Target, a bacterial SDR family oxidoreductase: MKNNKTALITGCTSGIGKALSVKFAQEGYNLILVARNEDKLKELSNHLSQAFHIKSVFIAYALEKPEAAEYVFRRVQELDLKIAVLVNNAGFNEFGSFIKTSREKEHDMMHLHMFFVTDMMKLFLPSMLDNKQGKILNIGSTGSYISCPYDAVYAATKSYILSVSKGINAELKGTGVTITTLCPGSTKTEFAAKAGMEDTLLFKLFVMSPERVADIAYKALMKRKTAVVAGIYNKILVMSSYILPNRFVDYISKVMLGNQR

Starting nanobody, numbered sequentially: EVQLVESGGGLVQAGGSLRLSCVASGIISSLYSAAWYRQPPGNERDWVATIWLDSPTYADSVKGRFTVSRDNAKNTLYLQMNSLEPEDTATYYCWDISEDIWGQGTLVTVSS

The predicted pose of the binder on its target:
Amino acid sequence: MKNNKTALITGCTSGIGKALSVKFAQEGYNLILVARNEDKLKELSNHLSQAFHIKSVFIAYALEKPEAAEYVFRRVQELDLKIAVLVNNAGFNEFGSFIKTSREKEHDMMHLHMFFVTDMMKLFLPSMLDNKQGKILNIGSTGSYISCPYDAVYAATKSYILSVSKGINAELKGTGVTITTLCPGSTKTEFAAKAGMEDTLLFKLFVMSPERVADIAYKALMKRKTAVVAGIYNKILVMSSYILPNRFVDYISKVMLGNQR
Amino acid sequence: EVQLVESGGGLVQAGGSLRLSCVASGIISSLYSAAWYRQPPGNERDWVATIWLDSPTYADSVKGRFTVSRDNAKNTLYLQMNSLEPEDTATYYCWDISEDIWGQGTLVTVSS
């Protein structure tokens, strides 16, 4: 029997968002796919509809724009679909020395990670609460827990996502609606490009494929967990940050993230 | 850079079997989210099968006859095609969905 529930997924044309899109389609969810690139959206939407026999539609829009959450919400209302799952995954990273990174891109990142995500929850929660059924998945980062040299603004925005998600989720107790924050570590792409370590056991233990992260995220969401760090070694990294002096955590992070020269 | 190379195509008689291979070269490919498509002569590409981690899904036209699998150690995706029919004649393409990369294709011809 087909799942009649709809999942809305932002940032769905690459990485964890794309992996989650395939996972939700495999689980029988109808999809609303939201990203910037219309051609990639159309390709993914057509494939998932065909392969999993689900209805898939897409919304192409630049989500860092101030009106983006309202635009997406209005388009969903026009479709007359009830959203059972909201996945806030859209994001990007402006990596580099703080004095050299782009102010404009940092502002776009703050809009996308903080304002857009907050507005999406604000706009979609009322309907979920009326139905007494809903799940929100927000993609954080290990940077939500740990300061990140060369990624300071990015980590701060992911800390915002974790903090706001936990606070709102506590308010939702007993309502049938939950918010789960999934905090992945570095992607295989970032780590591999920096170090040439793809074949090492250490690489495989620390860096996870988007599909493995998506599988963990889906399970955590269905279990209605509050927050989950993806991967055992990432969990250890986060826990150790509460014990070690900040200067050691910052030094290790600087070495690991700055290993591009 | 990631490249996909399909192999194993060829001429086979109806009722026969072939196994196609898709080898991913490159540091970042895992083929955890991948698909097989085919393009019959003069037609558009049709979806054949998809694999998500270890969970395959098949088009109705090939269900029960084709099996997808992956060998993680060799970074290789396989398509085992049994009970081949002339309608299965096509160029078969491997698609790494995660990296959005297509292979060059391998021709399968099924004679009656």

All structures and effects on binding described here were computed, not measured at the bench.

## Variant 1: S33Y

S33Y, in CDR1, was expected to hurt binding badly. Ser33 had rested against the target's Glu211, whereas tyrosine reached Val22 and hydrogen-bonded to His47. The binder's Leu53 also lost Arg212 and Asp215, suggesting that the bulky ring shifted the neighbouring CDR2 loop. The starting design remained the baseline.

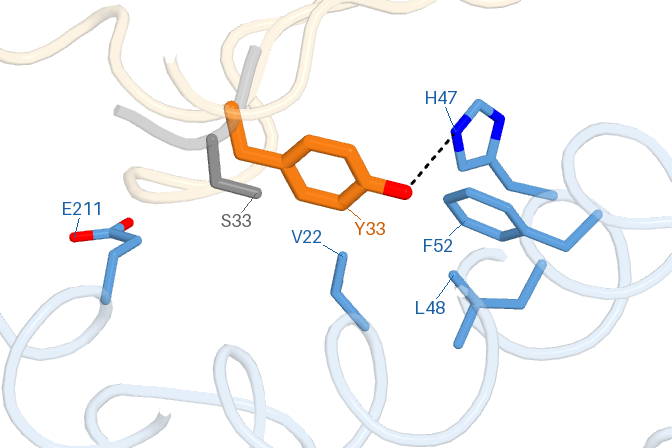
S33Y near target Val22, His47 and Glu211, with the old side chain gray, the new one orange and target residues blue. Dashes in these pictures mark polar contacts in a single prediction; a bond that most other predictions lack is treated as absent in the text.

## Variant 2: I28G

The CDR1 mutation I28G was expected to help. Ile28 had only grazed the target's Lys188 and Thr189, and glycine kept just a faint contact with Lys188. That hardly explained the gain, though glycine may have let the loop settle more comfortably. This became the baseline.

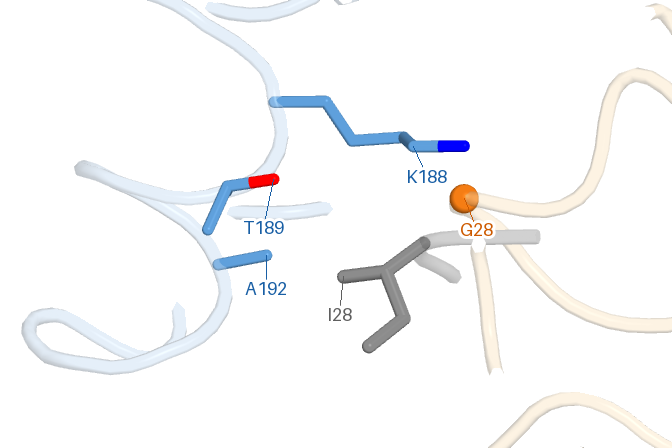
I28G beside target Lys188, Thr189 and Ala192.

## Variant 3: A35V

A35V, also in CDR1, was expected to hurt severely and was dropped. Valine pressed against the target's His47, which alanine had scarcely reached. Binder residues Ser33, Thr50 and Ile97 gained contacts, but Thr50 lost its hydrogen bond and packing with His47, and Trp95 lost Glu43. The branched side chain probably crowded an already well-surrounded histidine.

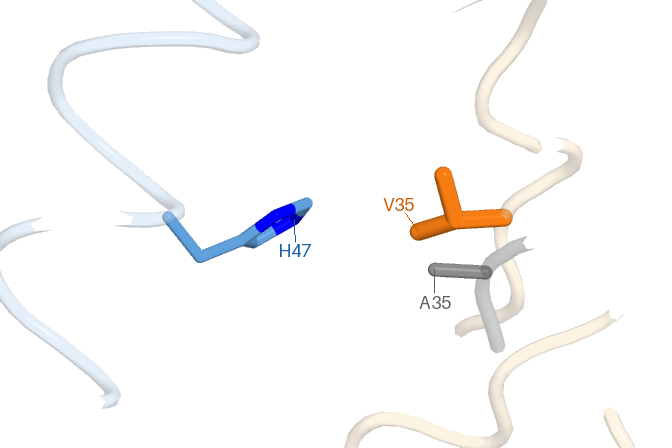
A35V next to target His47.

## Variant 4: S98K

In CDR3, S98K was expected to hurt considerably. Ser98 had hydrogen-bonded to the target's Glu211. Lysine might have paired with that acid, but instead lay against Pro210, while the binder's Thr50 lost its packing on His47. A long side chain seemed to fit poorly here, and serine stayed.

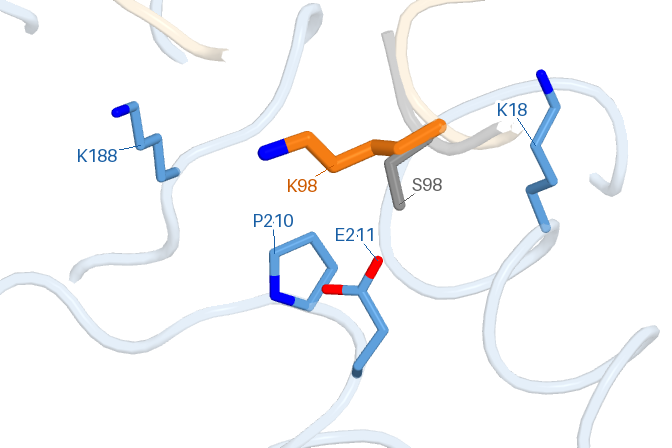
S98K among target Lys18, Lys188, Pro210 and Glu211.

## Variant 5: W52F

W52F, in CDR2, was expected to help, and joined I28G in the baseline. Phenylalanine kept tryptophan's packing on the target's Ala19, Val22, Lys23, Gln26 and Glu211, giving up Ala214 and a hydrogen bond to Gln26. The smaller ring may have sat more easily against these helices. The binder's Ser98 lost its hydrogen bond to Glu211 too, so that bond was apparently dispensable.

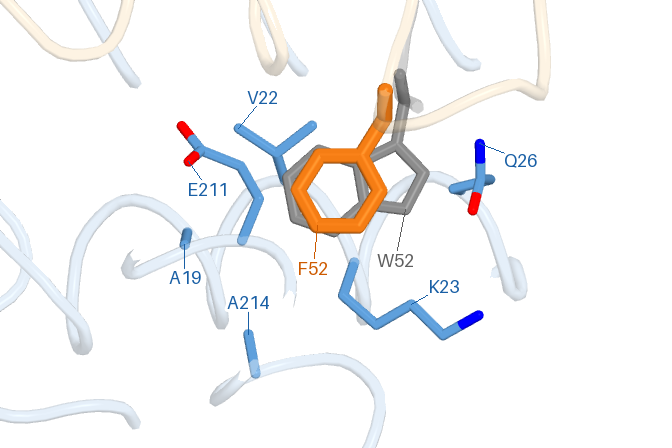
W52F with target Ala19, Val22, Lys23, Gln26, Glu211 and Ala214.

## Variant 6: W95N

The CDR3 mutation W95N was expected to hurt greatly. Tryptophan had covered the target's Glu43 and His47, while the short, polar asparagine held no lasting contact. The binder's Thr50 also came away from His47, and a new backbone hydrogen bond from its Ser55 to Gln26 did not compensate. The large ring probably supported this whole patch, and it was retained.

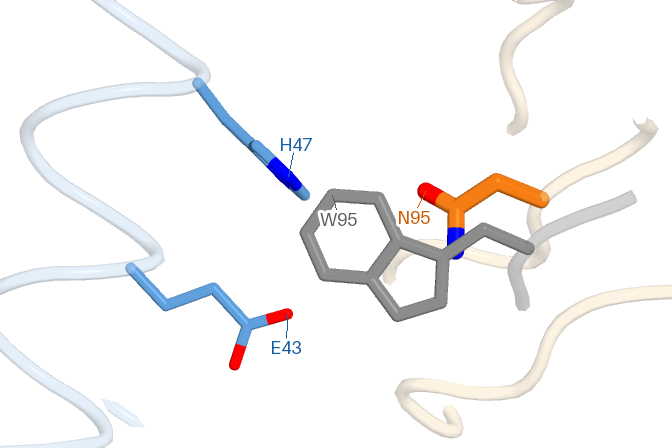
W95N opposite target Glu43 and His47.

## Variant 7: L53A

Shortening a CDR2 side chain with L53A was expected to hurt substantially. Leucine had lain against the target's Glu211 and Asp215, which alanine could not steadily reach. On the binder, Tyr32 lost Ser209 and Phe52 lost Ala19, although Thr57 and Ser98 gained hydrogen bonds. Even this charged surface seemed to need a nonpolar side chain to cover it, so leucine stayed.

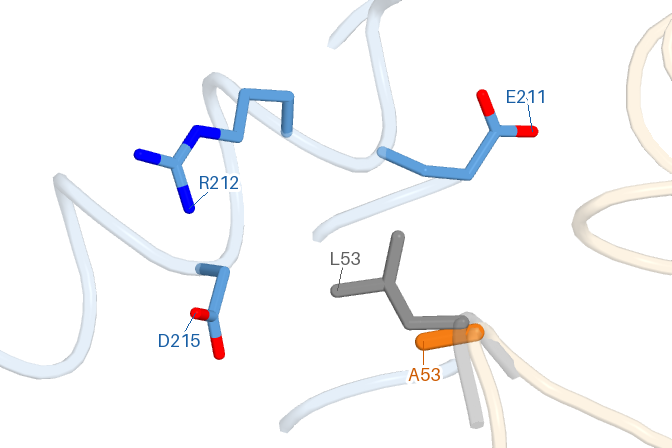
L53A facing target Glu211, Arg212 and Asp215.

## Variant 8: S33D

S33D was expected to hurt and was not kept. Like serine, aspartate touched the target's Glu211, and it added Val22, but it placed two negative charges close together. That repulsion, or the extra bulk, probably outweighed the binder's restored Ser98 hydrogen bond to Glu211.

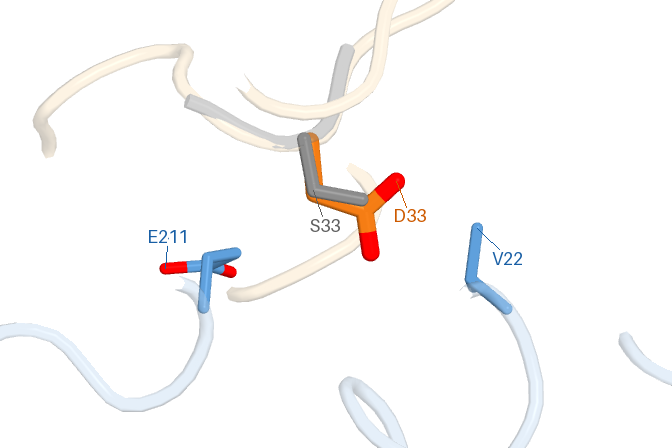
S33D near target Val22 and Glu211.

## Variant 9: G28F

With G28F, the expected binding was essentially unchanged. Phenylalanine packed against the target's Lys188, Ala192 and Glu198, where glycine had only brushed Lys188. The position evidently had room for a ring, but the added contact brought no predicted benefit, and the baseline kept glycine.

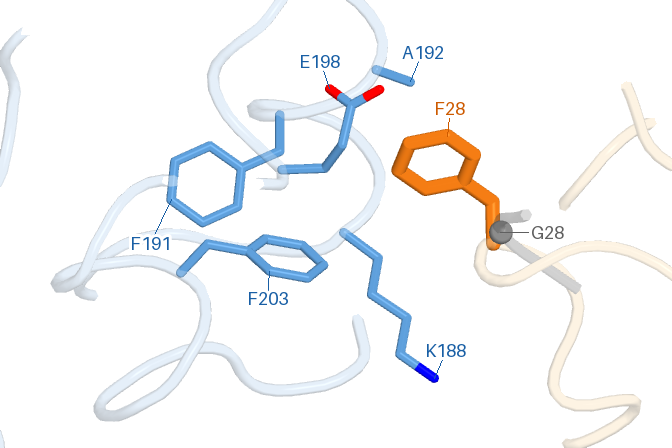
G28F with target Lys188, Phe191, Ala192, Glu198 and Phe203.

## Variant 10: Y32D and S33G

Together, Y32D and S33G were expected to help, and both entered the baseline. Asp32 kept tyrosine's packing on the target's Ser209 and Glu211 and added a hydrogen bond to Ser209, while Gly33 largely withdrew from Glu211. In the binder's CDR3, Ser98 gained Pro210 and a hydrogen bond to Glu211, and Ile97 lost His47.

The gain came despite the binder's Asp32 and Asp96 both lying near the like-charged Glu211. Smaller side chains may have allowed a better fit, but neither mutation was tried alone, so neither could take the credit.

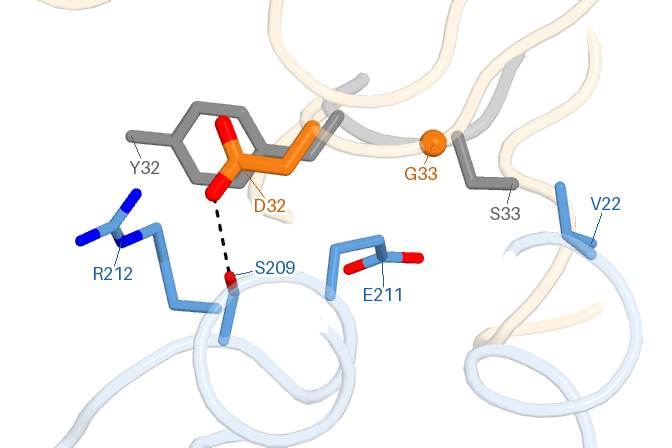
Y32D and S33G near target Val22, Ser209, Glu211 and Arg212.

## Variant 11: F52L and L53K

Combining F52L with L53K was expected to hurt heavily. Leu52 lost the ring's contacts with the target's Ala19 and Lys23. Lys53 formed a salt bridge with Asp215, replacing leucine's packing across Glu211, Arg212 and Asp215. The binder's Ile27, Asp32 and Glu99 also lost packing. One ion pair apparently could not replace so much surface, though the blame could not be divided. Both mutations were dropped.

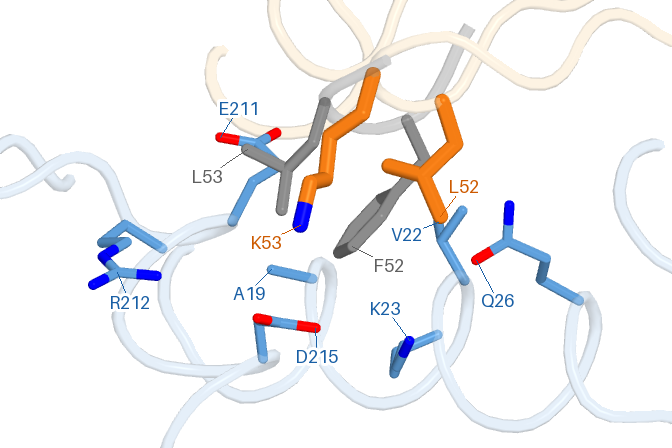
F52L and L53K with target Ala19, Val22, Lys23, Glu211, Arg212 and Asp215.

## Variant 12: G33M and D100Y

The pair G33M and D100Y was expected to hurt sharply, leaving the baseline as it was. Methionine reached the target's Lys18, Ala19, Val22 and Glu211, where glycine had made almost no contact. In CDR3, Tyr100 packed on Lys18, Lys40 and Glu43 and hydrogen-bonded to the Lys40 backbone. This removed aspartate's unfavourable closeness to Glu43, but also its salt bridges with both lysines. The binder's Phe52 lost Gln26 as well. Crowding at position 33, the missing salt bridges, or both could have been responsible.

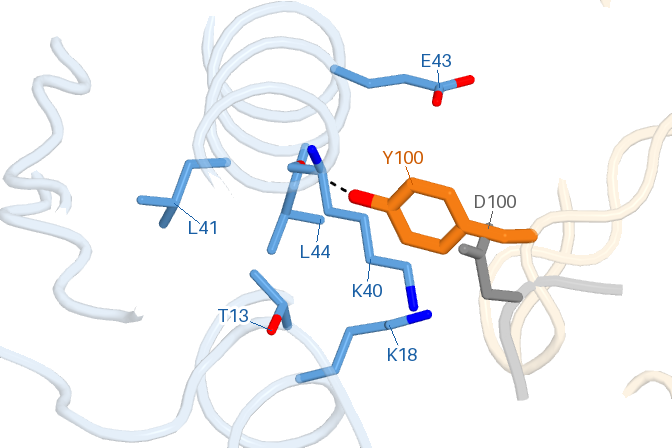
D100Y among target Lys18, Lys40, Leu41, Glu43 and Leu44.

## Variant 13: E99Y

E99Y, in CDR3, was expected to hurt a great deal. Tyrosine kept glutamate's packing on the target's Thr189 but not its hydrogen bond, and the binder's Trp95 lost Glu43. New contacts from the binder's Gly33 and Thr57 did not make up for this. A flexible hydrogen-bond acceptor seemed to suit the site better than a rigid ring, so glutamate stayed.

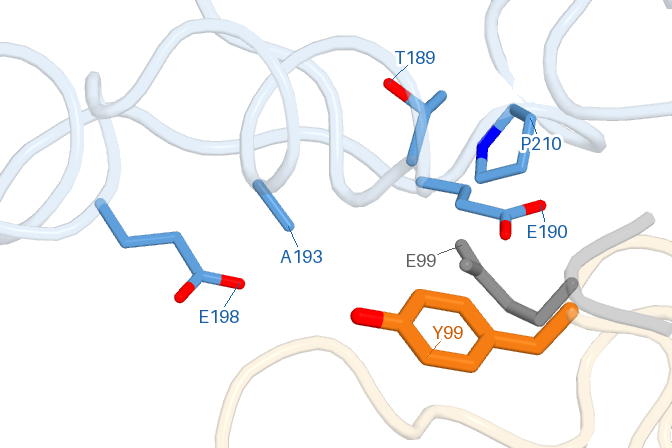
E99Y beside target Thr189, Glu190, Glu198 and Pro210.

## Variant 14: F52Y

Adding a hydroxyl through F52Y was expected to hurt. Tyrosine hydrogen-bonded to the target's backbone at Ala19 and Glu211 and kept most of phenylalanine's packing, but lost Gln26. Burying a polar group may have cost more than the new bonds returned. Phenylalanine was kept.

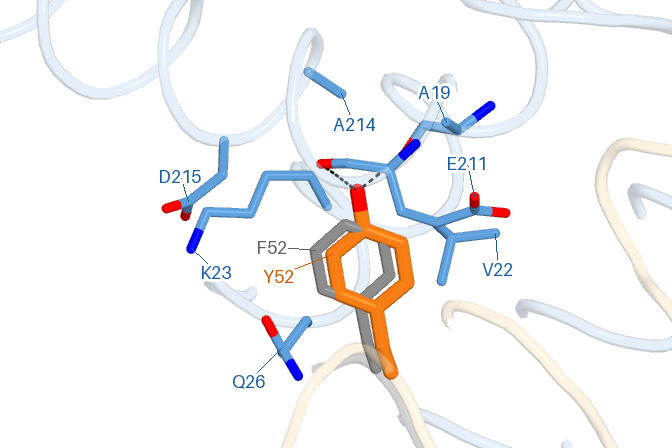
F52Y with target Ala19, Val22, Lys23, Gln26 and Glu211.

## What the predictions favored

The best design was variant 10, carrying I28G, Y32D, S33G and W52F. Its interface was modelled with confidence, and it was expected to bind far better than the starting nanobody.

Final sequence: EVQLVESGGGLVQAGGSLRLSCVASGIGSSLDGAAWYRQPPGNERDWVATIFLDSPTYADSVKGRFTVSRDNAKNTLYLQMNSLEPEDTATYYCWDISEDIWGQGTLVTVSS

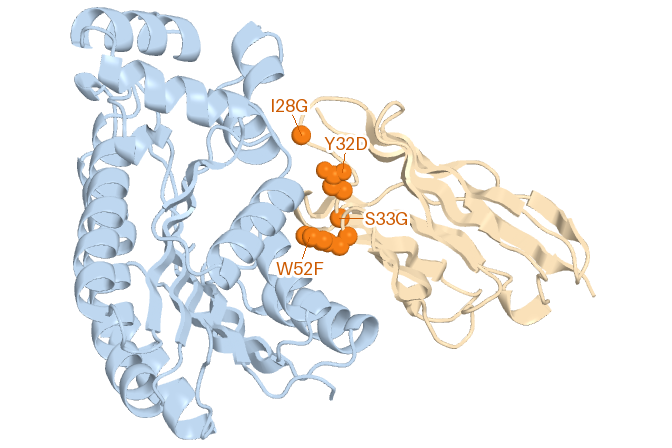
The final complex, with the target pale blue, the binder pale orange and side chains that differ from the start as orange spheres.

The predictions favored a plain aromatic ring at binder position 52, against the target's Ala19, Val22, Lys23 and Gln26, with leucine at 53 covering Glu211, Arg212 and Asp215. Around the target's His47, they favored the large Trp95 and a small Ala35, leaving Tyr37 and Thr50 to hydrogen-bond to the histidine.

Near the target's Ser209 and Glu211, the preferred binder residues were compact: Asp32 and Gly33 as a pair, plus Ser98. Glu99 suited the target's Thr189, and Asp100 paired with its Lys18 and Lys40, although that residue was never changed alone. At binder position 28, glycine and phenylalanine did about equally well.

The changes to avoid were larger side chains at binder positions 33, 35 and 98, smaller ones at 53 and 95, and tyrosine at 52 or 99. Extra contacts were a poor guide, especially when they came at the expense of existing ones.